The target is the flagellar assembly factor FliW from Bacillaceae.

Target sequence: MKIQTQYFGEIDIHDDQRITFPTGIPGFQTETDFVLLNFDENPAFQLLQSITTAALAFVVINPFQFVTDYEIKLDEQLIKQLQIDEEADVLLLAFVTLNDALKSSTANLQAPIVVNQKRQLAKQFITHDSQYSTRELIFTTLSKAGEV

Starting minibinder: QILDLLDLNSDEFFEFLKEISIDNEFLEELEENSDFGNSIKAIFLASLYYYFLKFIKAGYSEEEIEKKLKKVQKRFEKFLKRNFINQ

This is the structural model for those sequences.
């Protein structure tokens, strides 16, 4: 299908990249349809581009690439809302704030995006009992700690 | 010396990438597009910085890291041009 983007103009996207947020994203409740744009085969950073609003895109990560033991508990309401059949169908993403001081860049690991890849449905799931913050430093765990 | 690069800001890291690159055409396009300095340049720099940290943690030499970063840059450029710019 064809979509408009601010930086690439009109692009053709694959249907398997489409992600629907049935209730939108907090702060953007009317934005329900996005495409996950990749810039590599195994991307650390992806772009969650609105299908309807060319200027609206979010930088996202897979939190497991930055925090190996990342863990959340999905509640029954979320599982039902996203029609999740199997844990293997679940993809986790997190919104990123990139900083000019690259080491200061953060991700919201307290409220990840839960994606049912099979159904292509998603929701930002706010955890209440997380050991993670909404501004978790993402690059400090990748550096050689204590070697300086 | 390469560990000093861990504290670079985005502009300084971009200049480092320009210094090690044989072909700067793609980097010049990223720099010249002021609107582009938003999502795509930011994703590019964050992606390269991610791999930079991974290569340091893996213990590669400075020469090996530079070669690997060039490969990552070329892969990013190829992916971008194939999937978005030439549609």
């Amino acid at each position: 299908m064809k979509i408009q983007t601010q930086y690439f103009g009109e692009i053709d996207i694959h249907d398997d990249q489409r992600i629907t947020f049935p209730t939108g994203i907090p702060g953007f409740q009317t934005e329900t349809d996005f495409v996950l744009l990749n810039f590599d085969e195994n991307p650390a950073f992806q772009l969650l581009q609105s299908i309807t609003t060319a200027a609206l895109a979010f930088v996202v990560i897979n939190p497991f690439q930055f925090v190996t033991d990342y863990e959340i508990k999905l509640d029954e309401q979320l599982i039902k809302q996203l029609q999740i059949d199997e844990e293997a169908d679940v993809l986790l993403l997190a919104f990123v704030t990139l900083n000019d001081a690259l080491k200061s860049s953060t991700a919201n690991l307290q409220a990840p995006i839960v994606v049912n890849q099979k159904r292509q449905l998603a929701k930002q799931f706010i955890t209440h009992d997380s050991q993670y913050s909404t501004r978790e430093l993402i690059f400090t765990t990748l550096s050689k700690a204590g070697e300086v | 010396q390469i560990l000093d690069l861990l504290d670079l800001n985005s502009d300084e890291f971009f200049e480092f990438l320009k210094e090690i690159s044989i072909d700067n055409e793609f980097l010049e396009e990223l720099e010249e597009n002021s609107d582009f300095g938003n999502s795509i340049k930011a994703i590019f720099l964050a992606s390269l910085y991610y791999y930079f940290l991974k290569f340091i943690k893996a213990g590669y030499s400075e020469e090996e890291i530079e070669k690997k970063l060039k490969k990552v840059q070329k892969r990013f450029e190829k992916f971008l041009k194939r999937n978005f710019i030439n549609q």

Every structure and binding effect here comes from computation rather than measurement.

## Round 1

The starting binder is our incumbent until something beats it. Its Tyr49 rests against the target's Leu102, Lys103 and Phe139, Lys57 grazes Leu142 and Lys144, and Phe76 touches Phe39. Are Tyr49 to Ala, Lys57 to Tyr and Phe76 to Ala a predicted upgrade or downgrade?

Result: Neither; a sideways move. Ala49 keeps only the target's Phe139, and the other two barely reach FliW. The contacts leave the tie unexplained.

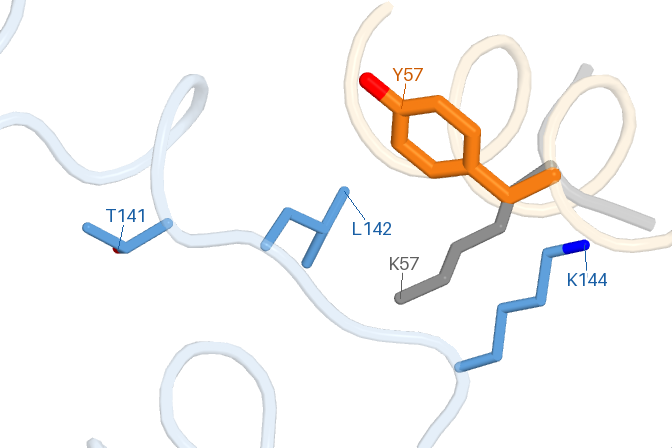
Binder Lys57 (gray) to Tyr (orange), with target Thr141, Leu142 and Lys144 (blue). In every panel, a dashed line is a polar contact in that particular model; the text follows the consensus of the predictions, so the two can differ.

## Round 2

Binder Ser39 touches the target's Tyr7, and Lys57 skims Leu142 and Lys144. What would you expect Ser39 to Trp and Lys57 to Trp to do to binding?

Result: Probably nothing. Trp39 adds the target's Leu47 and Val59, while Trp57 stays peripheral. Extra bulk brings no predicted gain.

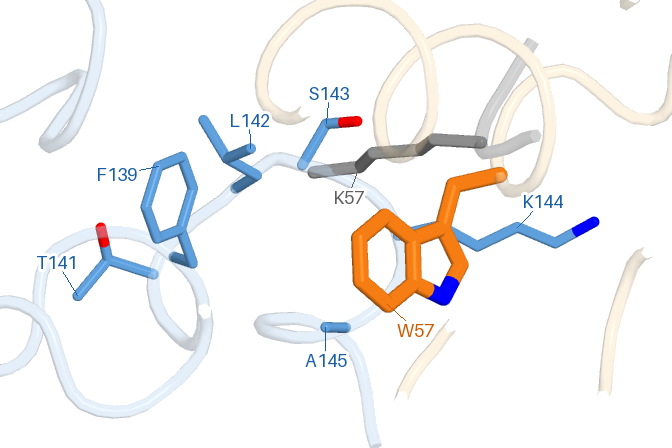
Binder Lys57 to Trp, near target Leu142, Ser143 and Lys144.

## Round 3

The binder's loop residue Asp35 brushes the target's Tyr7, and Ala42, in helix 4, brushes Leu98. Do you estimate that Asp35 to Arg with Ala42 to Leu strengthens, weakens or preserves binding?

Result: Strengthens, by this estimate, and both enter the incumbent. The longer side chains now lie against those same target residues, plausibly filling gaps. Binder Ser39 also gains a hydrogen bond to the target's Tyr7.

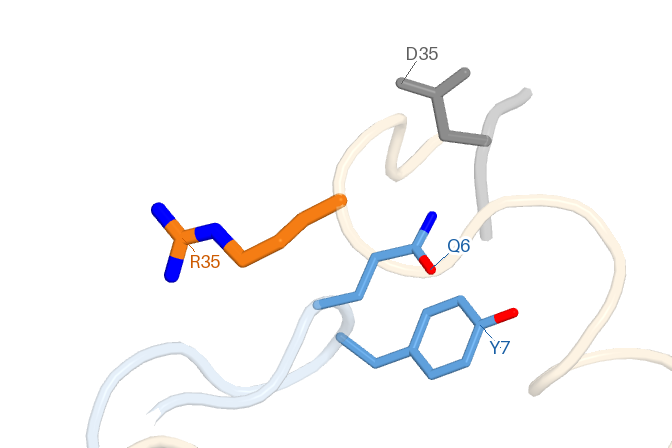
Binder Asp35 to Arg by target Gln6 and Tyr7, with the old binder overlaid on the new pose.

## Round 4

In binder helix 5, Arg75 forms a salt bridge with the target's Asp40, and Phe79 covers Asn38 through Asp40. Are Arg75 to His and Phe79 to Lys a predicted upgrade or downgrade?

Result: A downgrade. His75 touches the target's Asp40 without the bridge, and Lys79 retains only Phe39. Losing either the charge pair or the broad ring could be responsible.

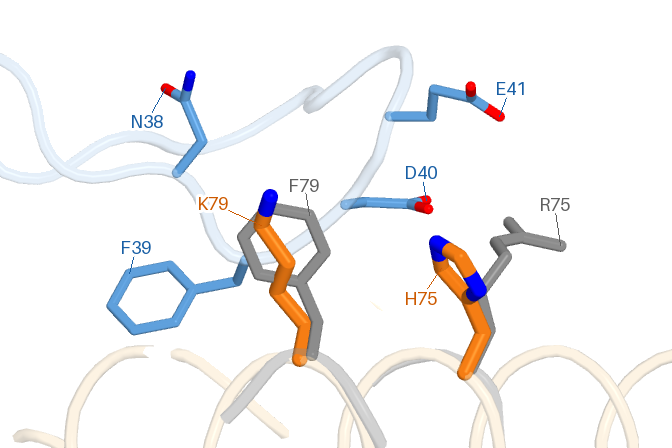
Binder Arg75 to His and Phe79 to Lys, beside target Asn38 through Glu41.

## Round 5

Binder Phe36 meets the target's Phe8, while Phe84 sits among Phe8, Ile11 and Leu37 through Phe39. What should Phe36 to Val and Phe84 to Tyr do to binding?

Result: Probably nothing, so neither is kept. Tyr84 hydrogen-bonds to the target's Asn38 backbone, but Val36 loses steady contact. Gain and loss may cancel.

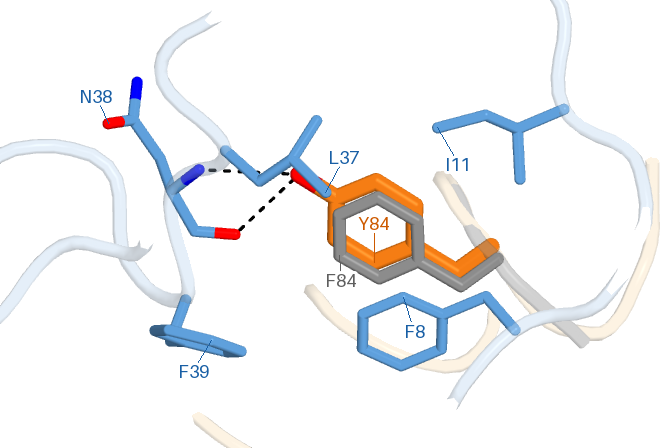
Binder Phe84 to Tyr, among target Phe8, Ile11, Leu37, Asn38 and Phe39.

## Round 6

Binder Leu45 hardly reaches the target's Leu102, and Phe76 leans on Phe39. By your estimate, do Leu45 to Ala and Phe76 to Ile strengthen, weaken or preserve binding?

Result: They strengthen it in the prediction, and both are carried forward. Ala45 has no steady contact, Ile76 meets the target's Asp40, and binder Ile43 gains the target's Leu98. Smaller side chains may let the helices settle, though the contacts hardly establish this.

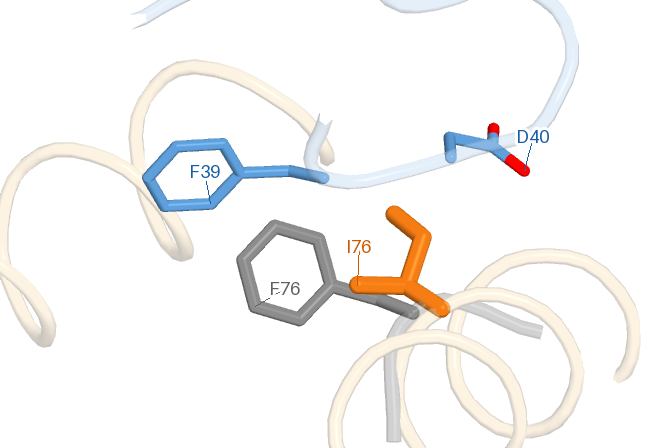
Binder Phe76 to Ile, near target Phe39 and Asp40.

## Round 7

Binder Leu8 grazes the target's Leu102, and Phe79 spans Asn38 through Glu41. Upgrade or downgrade: what do you predict for Leu8 to Met with Phe79 to Ile?

Result: A predicted downgrade. Met8 remains marginal, while Ile79 misses the target's Asn38 and Glu41. A compact, branched side chain seems to cover this stretch less well than a ring.

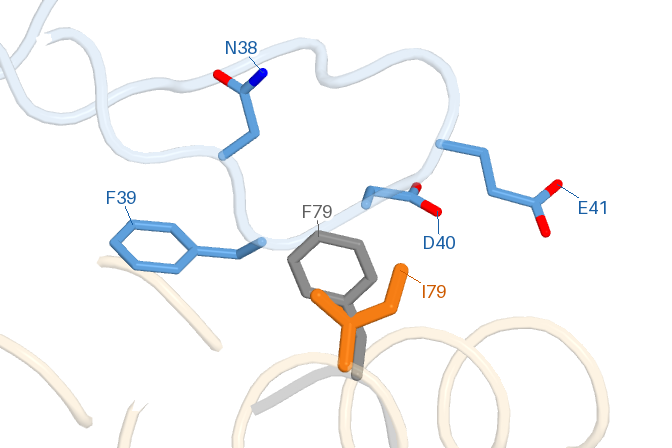
Binder Phe79 to Ile, facing target Asn38 through Glu41.

## Round 8

Binder Leu3 and Phe52 have no steady target contact, while Phe84 touches FliW's Phe8, Ile11 and Leu37. What would you expect from Leu3 to Tyr, Phe52 to Leu and Phe84 to Tyr?

Result: Probably stronger binding, and all three join the incumbent. Only Tyr84 engages the target, keeping those hydrophobic partners and hydrogen-bonding to the Asn38 backbone. Its hydroxyl is a plausible contributor, but the other replacements could act through the binder's fold.

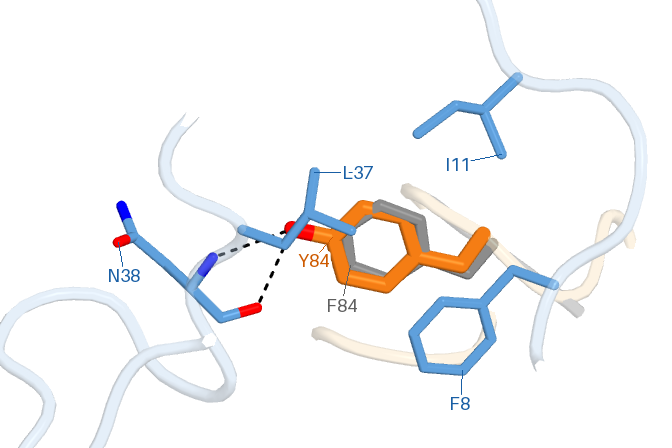
Binder Phe84 to Tyr, with target Phe8, Ile11, Leu37 and Asn38.

## Round 9

Binder Arg75 still pairs with the target's Asp40, and Phe79 covers Asn38 through Glu41. Would you estimate that Arg75 to Asn and Phe79 to Trp strengthen, weaken or preserve binding?

Result: Preserve it, by this estimate, so the incumbent stays. Asn75 loses contact, but Trp79 covers the whole stretch and hydrogen-bonds to the target's Asn38 backbone, perhaps offsetting the missing salt bridge.

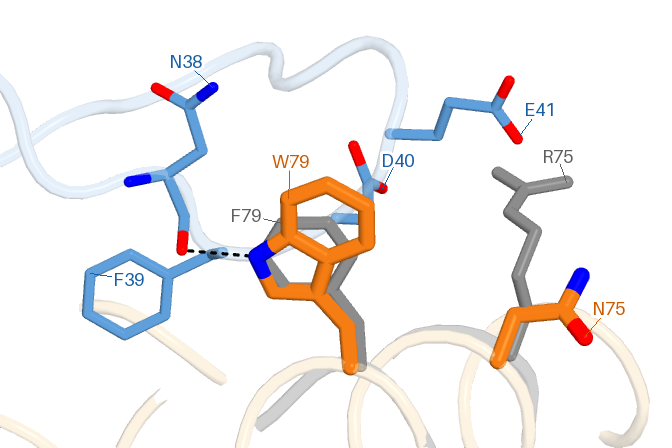
Binder Arg75 to Asn and Phe79 to Trp, along target Asn38 through Glu41.

## Round 10

Binder Arg35 now only skims the target's Gln6 and Tyr7, Lys54 skims Leu142, and Phe79 spans Asn38 through Glu41. Are Arg35 to Ile, Lys54 to Arg and Phe79 to Leu a predicted upgrade or downgrade?

Result: A downgrade. Ile35 meets the target's Gln6, Arg54 has no steady partner, and Leu79 keeps just Phe39 and Asp40. Losing the ring at binder position 79 is again a suspect.

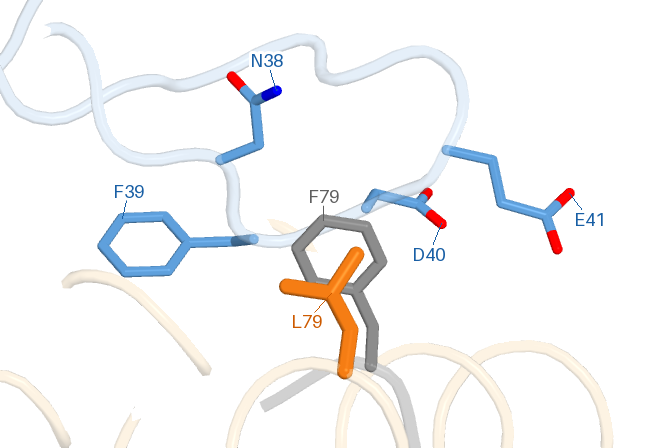
Binder Phe79 to Leu, opposite target Asn38 through Glu41.

## Round 11

Binder Ile40 touches the target's Tyr7, Phe8 and Phe39; Ile43 nestles among Phe39, Leu47, Val59 and Leu98; Ile76 meets Asp40. What should Ile40 to Val, Ile43 to Leu and Ile76 to Val do to binding?

Result: Probably weaken it. Val40 loses the target's Phe8, Leu43 trades Val59 for Phe45, and Val76 keeps Asp40. This hydrophobic patch appears sensitive to shape as well as chemistry.

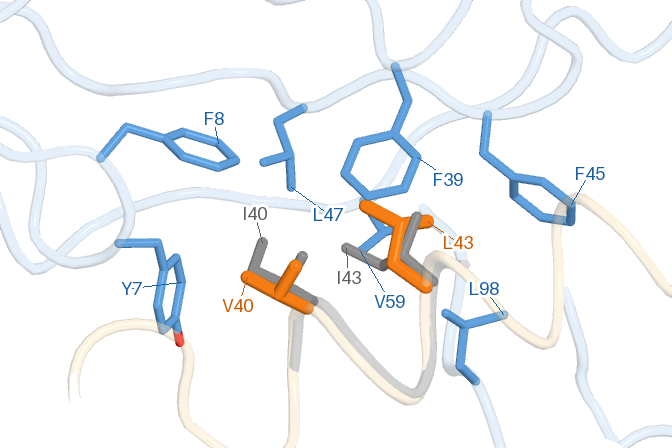
Binder Ile40 to Val and Ile43 to Leu, with target residues including Phe8, Phe39, Phe45 and Val59.

## Round 12

Binder Phe36 lies against the target's Tyr7 and Phe8, and Lys54 brushes Leu142. By your estimate, do Phe36 to Ile and Lys54 to Glu strengthen, weaken or preserve binding?

Result: Weaken, by this estimate. Ile36 only grazes the target's Gln6 and Tyr7, and Glu54 has no steady contact. Lost aromatic packing may matter, as may adding negative charge against an acidic target.

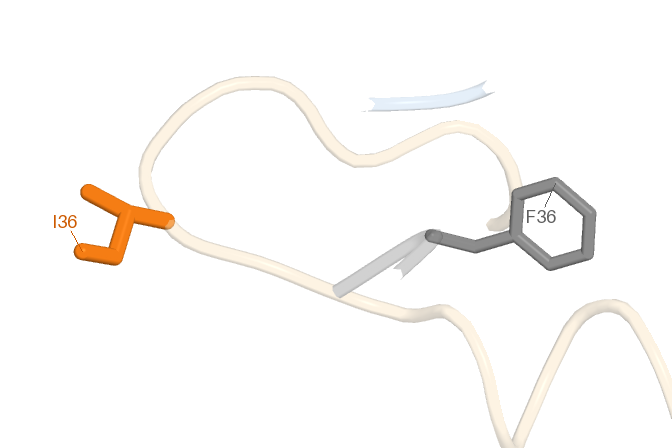
Binder Phe36 to Ile, with the old binder overlaid on the new pose and no target residue close enough to draw.

## Round 13

Binder Ser10 touches the target's Asp100 and Leu102, with a backbone-to-backbone hydrogen bond to Asp100. Binder Tyr50 meets the target's Ala44, Phe66 and Leu142. Are Ser10 to Asn and Tyr50 to Trp a predicted upgrade or downgrade?

Result: A downgrade. Asn10 preserves its contacts, while Trp50 exchanges the target's Leu142 for Phe139. The larger ring may fit this site less comfortably.

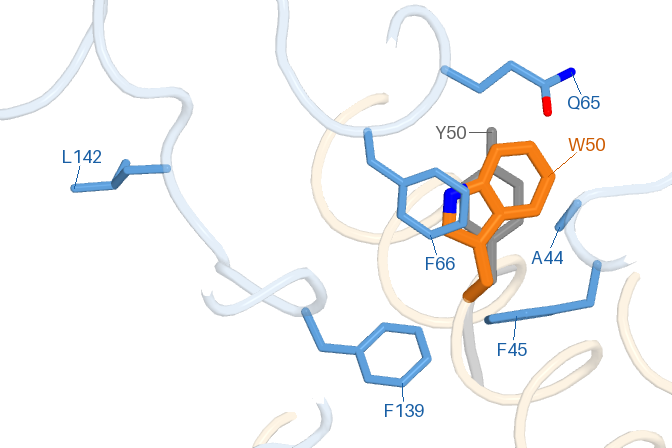
Binder Tyr50 to Trp, near target Ala44, Phe66, Phe139 and Leu142.

## Round 14

Binder Ser39 hydrogen-bonds to the target's Tyr7, and Ile40 contacts Tyr7, Phe8 and Phe39. What would you expect of Ser39 to Trp with Ile40 to Phe?

Result: Probably weaker binding. Trp39 reaches the target's Val59 but forfeits the hydrogen bond, and Phe40 loses Tyr7. Trp39 was tolerated in round 2, before that bond appeared, so the lost bond or crowding between two new rings may be the cost.

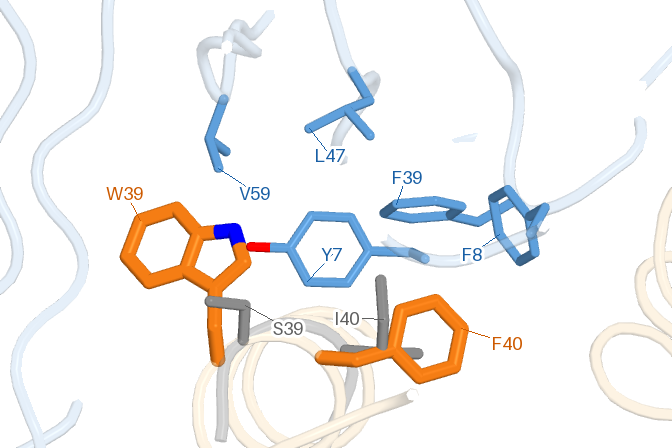
Binder Ser39 to Trp and Ile40 to Phe, by target Tyr7, Phe8, Phe39, Leu47 and Val59.

## Round 15

Binder Ile40 meets the target's Tyr7, Phe8 and Phe39; Ala46 fits against Phe45 and Leu98; Tyr84 touches Phe8, Ile11, Leu37 and Asn38. Do you estimate that Ile40 to Val, Ala46 to Glu and Tyr84 to Ala strengthen, weaken or preserve binding?

Result: Weaken it greatly, by this estimate. Val40 keeps only the target's Tyr7, and Ala84 loses all steady contact. Glu46 hydrogen-bonds to the target's Ser105 and Asn99 backbone, but places a charge among hydrophobic residues, which is likely costly.

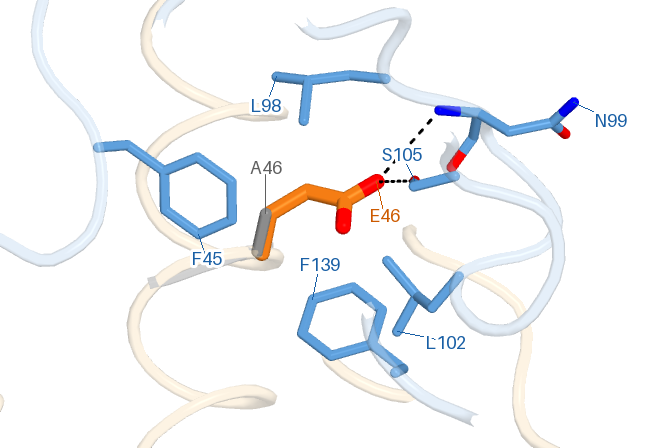
Binder Ala46 to Glu, among target Phe45, Leu98, Asn99, Leu102 and Ser105.

## Round 16

Binder Leu8 grazes the target's Leu102; Phe36 meets Tyr7 and Phe8; Tyr49 covers Leu102, Lys103 and Phe139. Are Leu8 to Val, Phe36 to Trp and Tyr49 to Ala a predicted upgrade or downgrade?

Result: A large downgrade. Val8 stays marginal, Trp36 keeps both partners and hydrogen-bonds to the target's Tyr7 backbone, and Ala49 retains only Phe139. Ala49 was also part of the tie in round 1, so its lost contacts alone do not explain the drop.

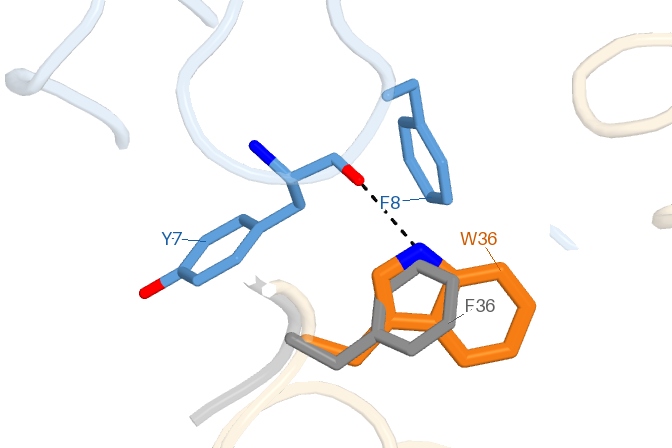
Binder Phe36 to Trp, beside target Tyr7 and Phe8.

## Round 17

Binder Leu42 rests on the target's Leu98, and Lys57 on Gly146. What should Leu42 to Glu and Lys57 to Glu do to binding?

Result: Probably weaken it. Glu42 scarcely reaches the target's Leu98, and Glu57 shifts to Thr141. A carboxylate is likely a poor partner for leucine, and the added negative charge may also hurt.

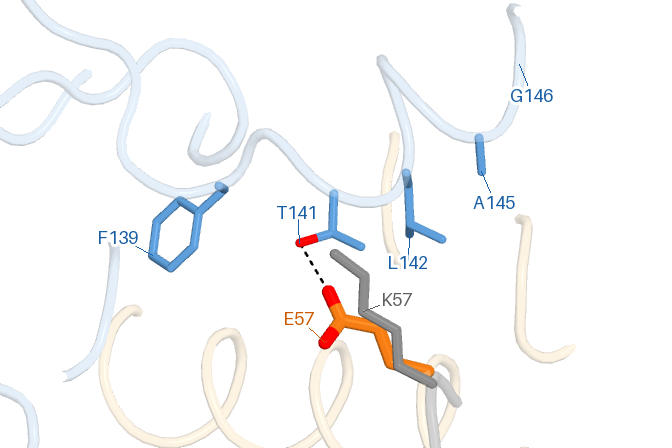
Binder Lys57 to Glu, near target Thr141 and Gly146.

## What FliW wants from a binder

The best design is the incumbent from round 8, predicted to bind far better than the start. It carries Tyr3, Arg35, Leu42, Ala45, Leu52, Ile76 and Tyr84.

Final sequence: QIYDLLDLNSDEFFEFLKEISIDNEFLEELEENSRFGNSIKLIFAASLYYYLLKFIKAGYSEEEIEKKLKKVQKRIEKFLKRNYINQ

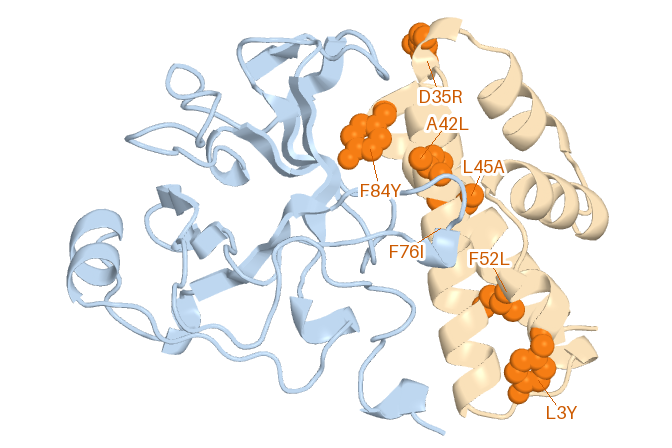
The final complex, with the target pale blue, the binder pale orange and the changed side chains as orange spheres.

The predictions favor a closely fitted hydrophobic face on binder helix 4: Ile40 and Ile43 around the target's Phe39, Leu42 and a small Ala46 against Leu98, and Tyr49, Tyr50 and Leu53 toward Phe139 and Leu142.

Around that face, they favor binder Phe36 and Ser39 by the target's Tyr7, an aromatic ring at binder position 79 across the target's Asn38 through Glu41, and binder Tyr84 combining packing with a hydrogen bond to the target's backbone. Binder Asp7 and Arg75 supply salt bridges to the target's Lys103 and Asp40, respectively.

They disfavor non-aromatic side chains at binder position 79, resizing Ile40, enlarging Tyr50, stripping Tyr84, and glutamate at 42 or 46. Every round combines replacements, so these preferences remain inferences about individual positions.